The target was a YwqK family antitoxin from Sporosarcina, or possibly one domain of it. Its binding site spread across several strands, a helix and nearby loops, mixing aromatic side chains with acidic ones.

Target sequence: MEIEILTKDYVLEKGVDFEEELWFSLPYGDIVIDAEKNGNPFTGLAYELHNNGNLAYYAYYKNGVNDGEMVEFYDNGNVESISNILKGASNGYQVSYFENGEKRLEGEYFIGIPIKYKKWDETGDLIEEKKNPDESDLKYMEKFN

Starting design, a 76-residue minibinder: MEALYRKVFQILKGKFPGIPAMKLQKLAVDTVNEFAKQYDERVEAGEDVSEDELVEEVREEAIKDFKKKNPELFKR

Backbone model:
Amino acid sequence: MEIEILTKDYVLEKGVDFEEELWFSLPYGDIVIDAEKNGNPFTGLAYELHNNGNLAYYAYYKNGVNDGEMVEFYDNGNVESISNILKGASNGYQVSYFENGEKRLEGEYFIGIPIKYKKWDETGDLIEEKKNPDESDLKYMEKFN
Amino acid sequence: MEALYRKVFQILKGKFPGIPAMKLQKLAVDTVNEFAKQYDERVEAGEDVSEDELVEEVREEAIKDFKKKNPELFKR
Repeated sequence: MEIEILTKDYVLEKGVDFEEELWFSLPYGDIVIDAEKNGNPFTGLAYELHNNGNLAYYAYYKNGVNDGEMVEFYDNGNVESISNILKGASNGYQVSYFENGEKRLEGEYFIGIPIKYKKWDETGDLIEEKKNPDESDLKYMEKFN
Repeated sequence: MEALYRKVFQILKGKFPGIPAMKLQKLAVDTVNEFAKQYDERVEAGEDVSEDELVEEVREEAIKDFKKKNPELFKR
């Protein structure tokens, strides 16, 4: 699985700082709006920085809804997680790491639920695995066909 | 509701300055929504409601739930 991670320079050039420009809408908080653009639903790349200036995360939005790739980073600049989001829900490949760089969780999500995954502890030992969707997952997935 | 949302966000930012604004804003809007729901329920039930006291109660419960759901944010 190959995932391209954006550089800090690219993110700062193309994205907007969430804390400076973006807000969740009222009354429901269901979309993100751009205060610099007359409160229109935000489409684009958003980010924030850790206090030390390293990227904390970047995320894509479409019409105010988290949609696309989201990458989170530890304070030291190492990747904490890579997520694929579809209309606000995890969908597709997801991976997260411990601060030492070892995999913590790797899996596949379908519209918010993990249908396959592996979890490891900090020493690299596999501690939990779901190899295939179960019956309730399959019922859930059928609602979208 | 915008003024309360911004007030709650500023309180949360003061309490948790290292947590991304995106997460604190979401917590703030969820707090305001829950406050509005509980305020309406209590007024409909005939209760005298102190808005400031209810907002604080709802905010503290929301913080408690947020900490439970996001333990990694509080181990740094």

The binder's first helix lay against the target's W23 and L26, while its second reached from F18, E48 and Y57 across F24 to the loop carrying P27 and G29. Each variant was made from the best design so far, the template, and compared with it. All structures and outcomes here are computed predictions, and experiments might disagree.

The first edit was M22Q. The binder's M22, early in the second helix, nestled against the target's F18, F24 and Y57, and its backbone hydrogen-bonded to E48. Swapping in glutamine was predicted to make a far weaker binder. No reliable pose emerged, probably because a polar amide suited this aromatic patch poorly.

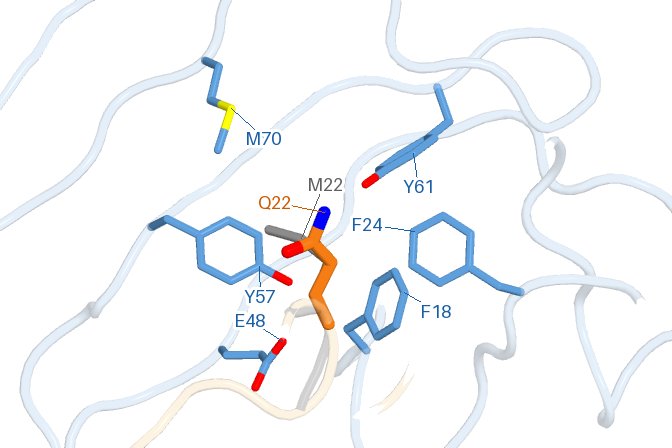
M22Q near the target's F18, F24 and Y57, with the old side chain in gray, the new one in orange and target residues in blue. Throughout, dashed lines are the polar contacts of just the one model drawn; only those that persist from model to model count as bonds in the text.

V29I added a methyl group farther along that helix, where the binder's valine rested on the target's G29. Our model estimated that it greatly diminished binding. The variant could not be placed with confidence, and the contacts did not explain why so small an edit mattered so much.

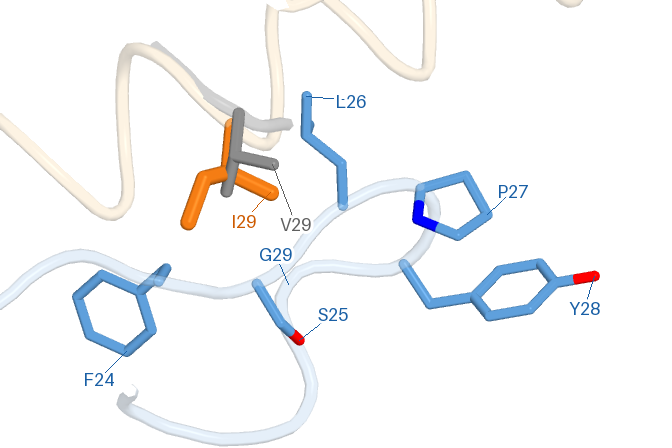
V29I laid onto the template's pose, beside the target's F24, L26 and G29.

Y5N and R76K came together. In the binder's first helix, Y5 leaned on the target's W23 and L26 and hydrogen-bonded to the F24 backbone, while the binder's terminal R76 formed a salt bridge with the target's D75. The pair weakened predicted binding and left the pose uncertain. Losing the ring seemed the likelier cause, since lysine kept the charge, but the edits were not separated.

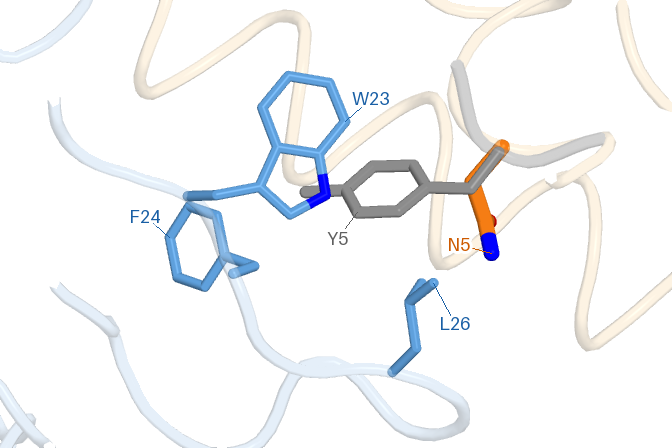
Y5N with the target's W23, F24 and L26.

P20H and A21K changed the entrance to the binder's second helix. The loop proline grazed the target's E48 and Y57, and the alanine sat against E19 with its backbone hydrogen-bonded to E48. These swaps were expected to leave the binder far weaker. There was no dependable pose; either larger side chain might have disturbed the close backbone approach.

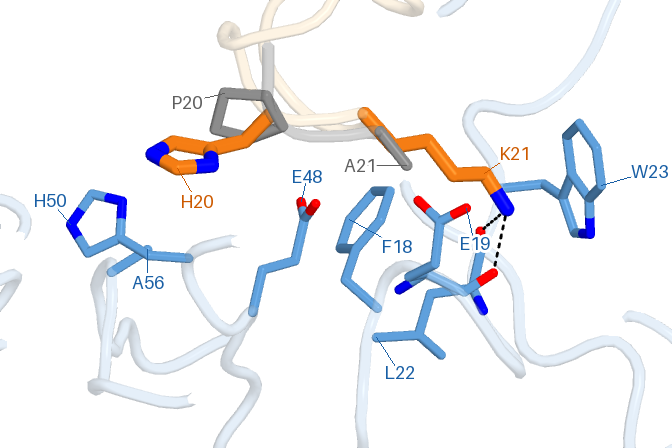
P20H and A21K near the target's F18, E19 and E48.

R6N shortened an arginine in the binder's first helix that lay against the target's W23. By our model's estimate, binding diminished. Asparagine made no lasting contact with the target, presumably lacking the reach that let arginine cover the indole ring.

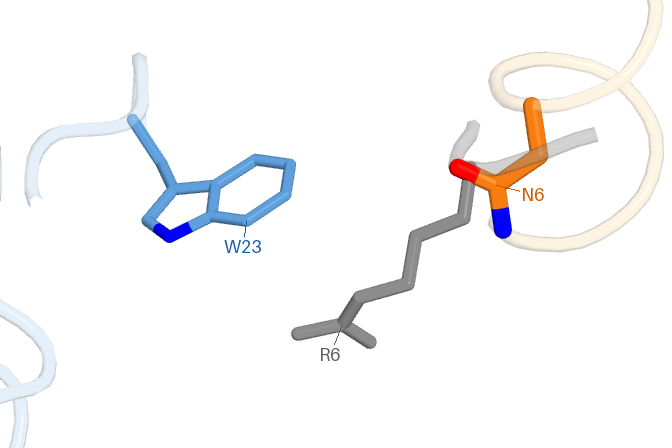
R6N beside the target's W23.

A21M enlarged the binder's alanine next to the target's E19 and E48. The edit sharply weakened computed binding, and no clear pose formed. A long side chain may have had too little room where the backbone came so close to the target.

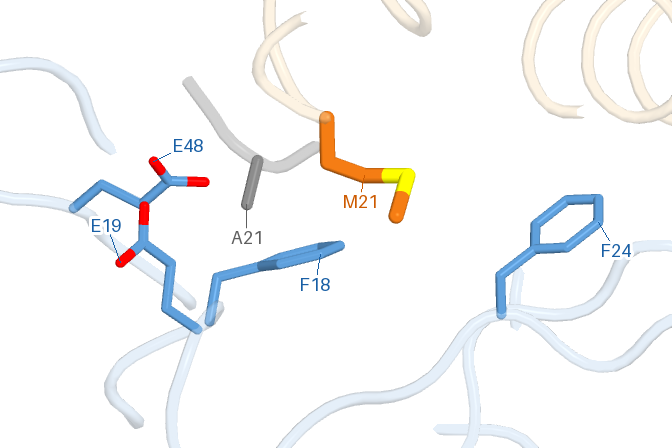
A21M among the target's F18, E19, F24 and E48.

The next variant combined E2V and P20K. E2, in the binder's first helix, touched the target's L26, and the proline skimmed E48 and Y57. The swaps left an about equally good binder in the prediction, so the template stayed. Lysine settled against the target's E48 and Y57 and hydrogen-bonded to the L49 backbone. The new valine only brushed the target's L26, which the binder's V29 now touched as well. Any gains may have been offset by lost salt bridges, from binder K23 to target E72 and from binder E72 to target R104.

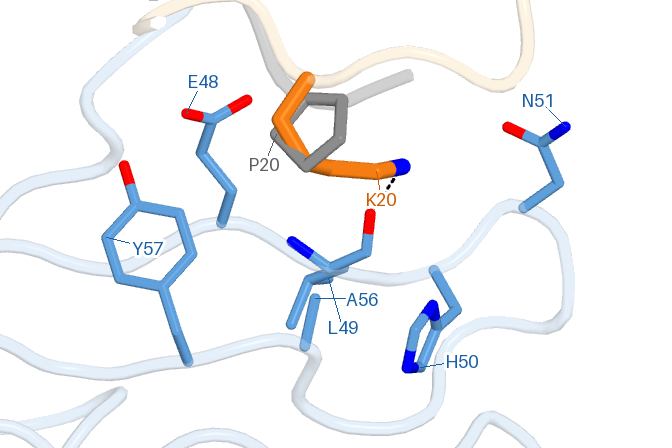
P20K with the target's E48, L49 and Y57.

Y5R put a charge in place of the binder's tyrosine, which met the target's W23, L26 and F24 backbone. Our model estimated a steep drop in binding and offered no trustworthy pose. A flexible, charged chain was probably a poor substitute for a ring on this hydrophobic surface.

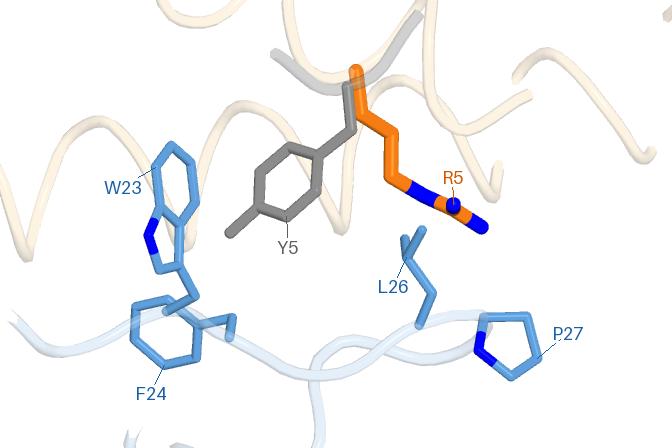
Y5R overlaid on the template's pose, near the target's W23, F24 and L26.

M22V placed a smaller hydrophobic residue where the binder's methionine met the target's F18, F24 and Y57. It greatly weakened predicted binding, and the pose was unresolved. Together with M22Q, this suggested that the position needed both length and nonpolar character.

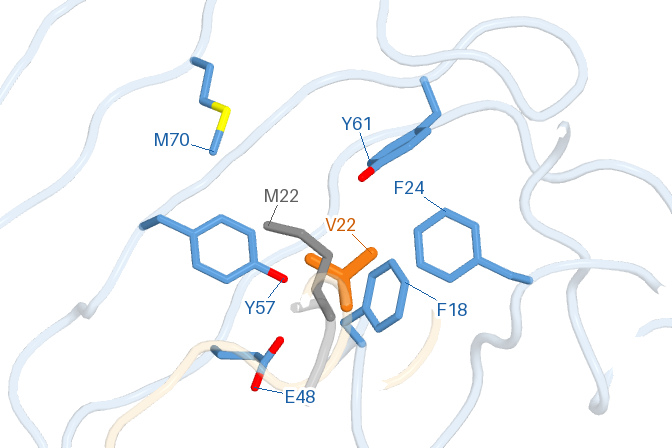
M22V laid onto the template's pose, among the target's F18, F24, Y57 and M70.

Y5S traded the binder's tyrosine, lying on the target's W23 and L26, for a much smaller hydroxyl-bearing residue. The swap was predicted to give a much weaker binder, with no settled pose. Serine likely could neither cover those side chains nor reach the target's F24 backbone.

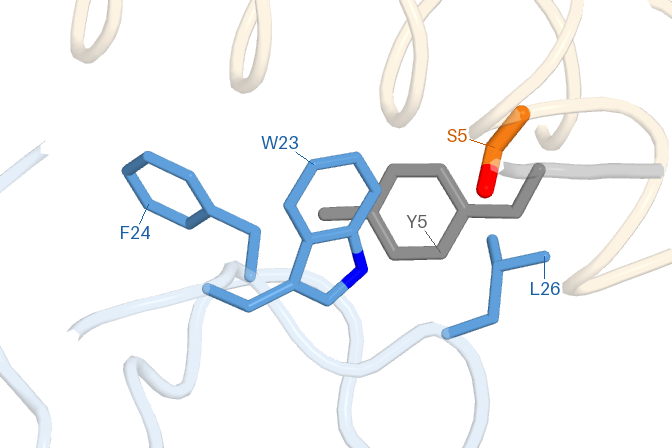
Y5S beside the target's W23, F24 and L26.

E2W and K13S both altered the binder's first helix, where the glutamate touched the target's L26 and the lysine formed a salt bridge with its E19. Our model estimated that binding fell steeply, and it could not place the variant reliably. The lost charge pair, the bulky tryptophan or both could have been responsible.

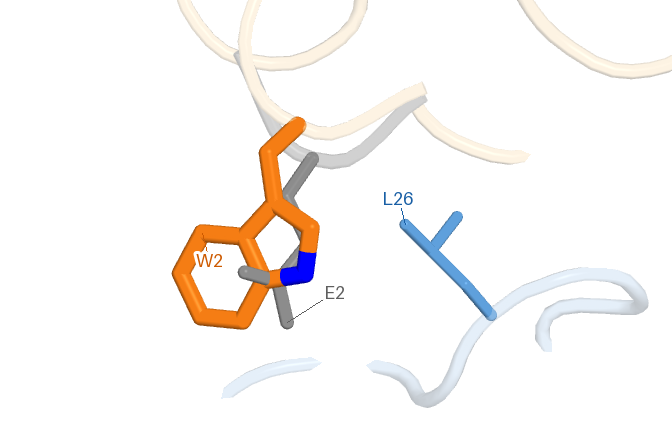
E2W overlaid on the template's pose, next to the target's L26.

Y5L and F9M replaced the binder's aromatic rings against the target's W23 with other hydrophobic side chains. The edits weakened modelled binding by a wide margin and left no convincing pose. Hydrophobicity alone was apparently insufficient, though the roles of each ring and of the tyrosine's hydrogen bond could not be told apart.

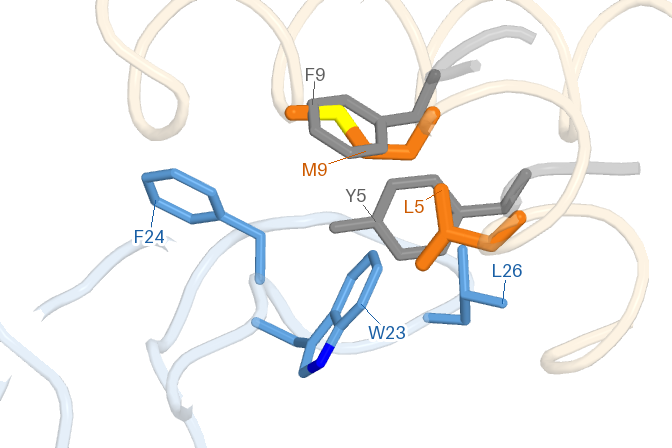
Y5L and F9M with the target's W23, F24 and L26.

K23R changed a lysine in the binder's second helix that paired with the target's E72. Swapping in arginine was predicted to leave binding about the same, and the starting design remained the template. The salt bridge persisted, suggesting that either positive side chain could serve.

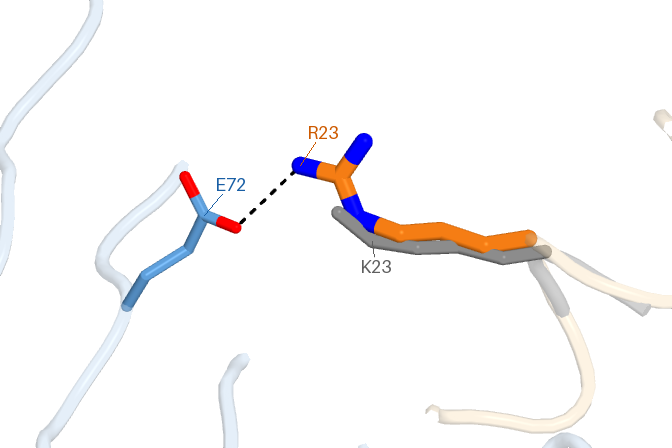
K23R beside the target's E72.

V29I then returned alongside T31V. Both sat in the binder's second helix, where V29 touched the target's G29 and T31 had no consistent target contact. Our model estimated that the pair boosted binding, and this variant became the template. Isoleucine lay against the target's F24 and L26, while the binder's Q25 stopped leaning on F24. The binder's V31 still made no regular contact, yet V29I alone had fared far worse, so T31V made the difference in this pairing. It may have steadied the binder's own fold, but the contacts could not show that, and T31V was never tried alone.

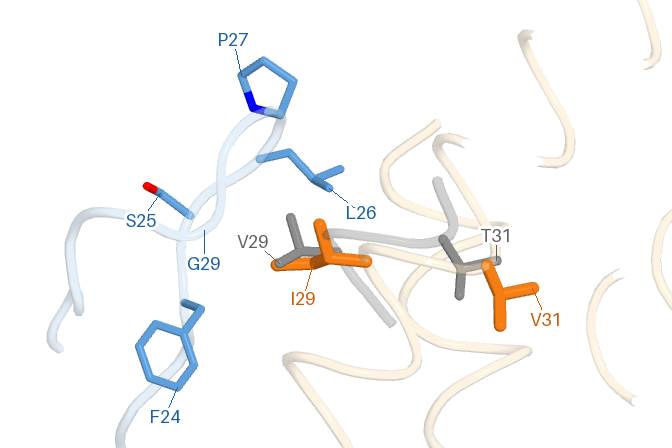
V29I and T31V with the target's F24, L26 and G29.

On the new template, P20M replaced the binder's loop proline, which only grazed the target's E48 and Y57. The edit strengthened predicted binding and was carried forward. Methionine stretched across the target's E48, A56 and Y57, probably covering surface beyond the reach of the compact proline ring.

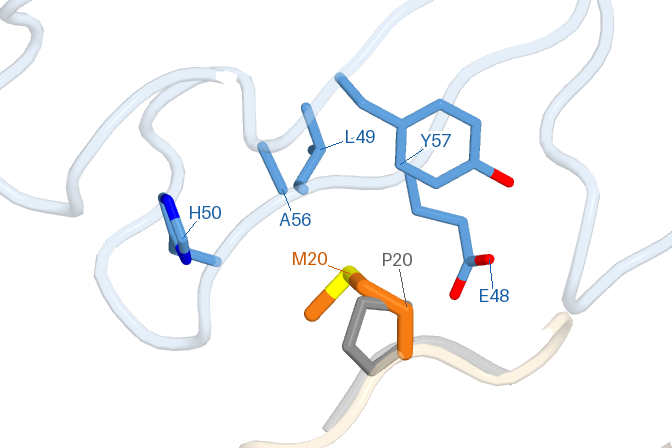
P20M near the target's E48, A56 and Y57.

E2I and M20H changed the binder's glutamate beside the target's L26 and its new methionine on E48, A56 and Y57. These swaps were computed to leave a far weaker binder. Isoleucine scarcely reached L26, while histidine kept the same partners as methionine. A rigid, polar ring may have fitted less well, but the contacts did not explain the size of the drop, and neither edit was isolated.

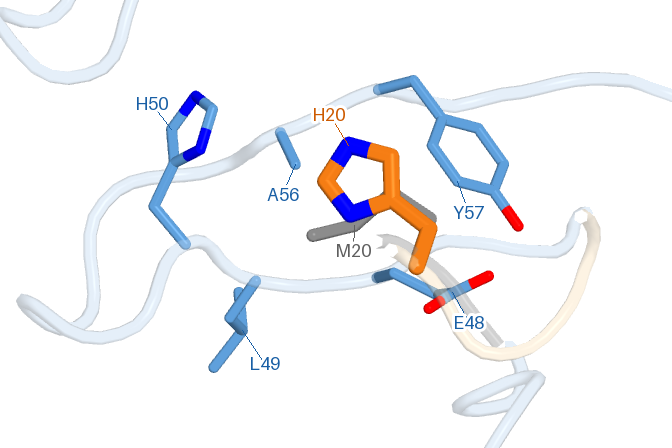
M20H beside the target's E48, A56 and Y57.

I29M replaced the binder's isoleucine against the target's F24 and L26. Our model estimated that it diminished binding, so the template stood. Methionine kept those partners and also touched the target's P27. Its flexibility may have cost more than the extra contact returned.

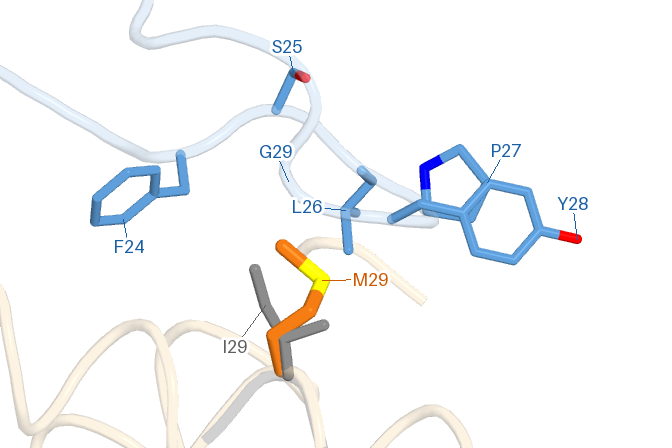
I29M with the target's F24, L26 and P27.

The best design overall carried P20M, V29I and T31V. It had a confidently modelled interface and was predicted to bind far better than the start.

Final sequence: MEALYRKVFQILKGKFPGIMAMKLQKLAIDVVNEFAKQYDERVEAGEDVSEDELVEEVREEAIKDFKKKNPELFKR

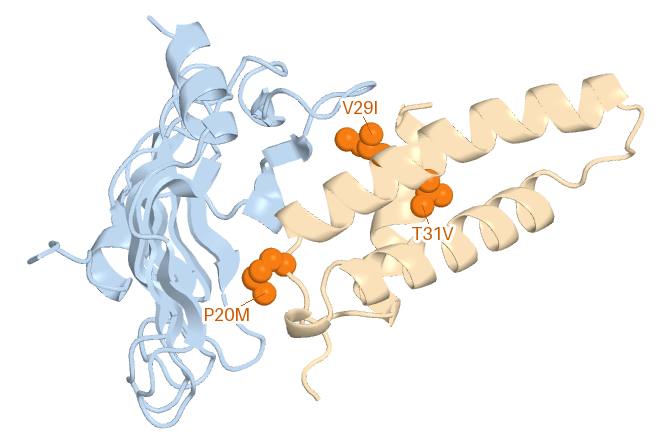
The whole final complex, with the target in pale blue, the binder in pale orange and the side chains changed by P20M, V29I and T31V as orange spheres.

For this target, the predictions favored a binder that covered two hydrophobic areas with well-fitted side chains. Around the target's W23 and L26, that meant tyrosine at binder position 5, offering both a ring and a hydrogen bond, and a long arginine at 6. The binder's F9 joined them, though it was never edited alone. Around the target's F18, A56 and Y57, it meant long, nonpolar methionines at binder positions 20 and 22, with a small alanine between them. Isoleucine at binder position 29 was favored against the target's F24 and L26, but only with valine at 31.

The favored design also kept hydrogen bonds from its Q25 and N33 to the target's backbone, both untested, and a salt bridge from its K13 to the target's E19. Binder position 23 accepted lysine or arginine. The predictions argued against removing the binder's ring at 5, shortening 6, enlarging 21, or making 22 short or polar.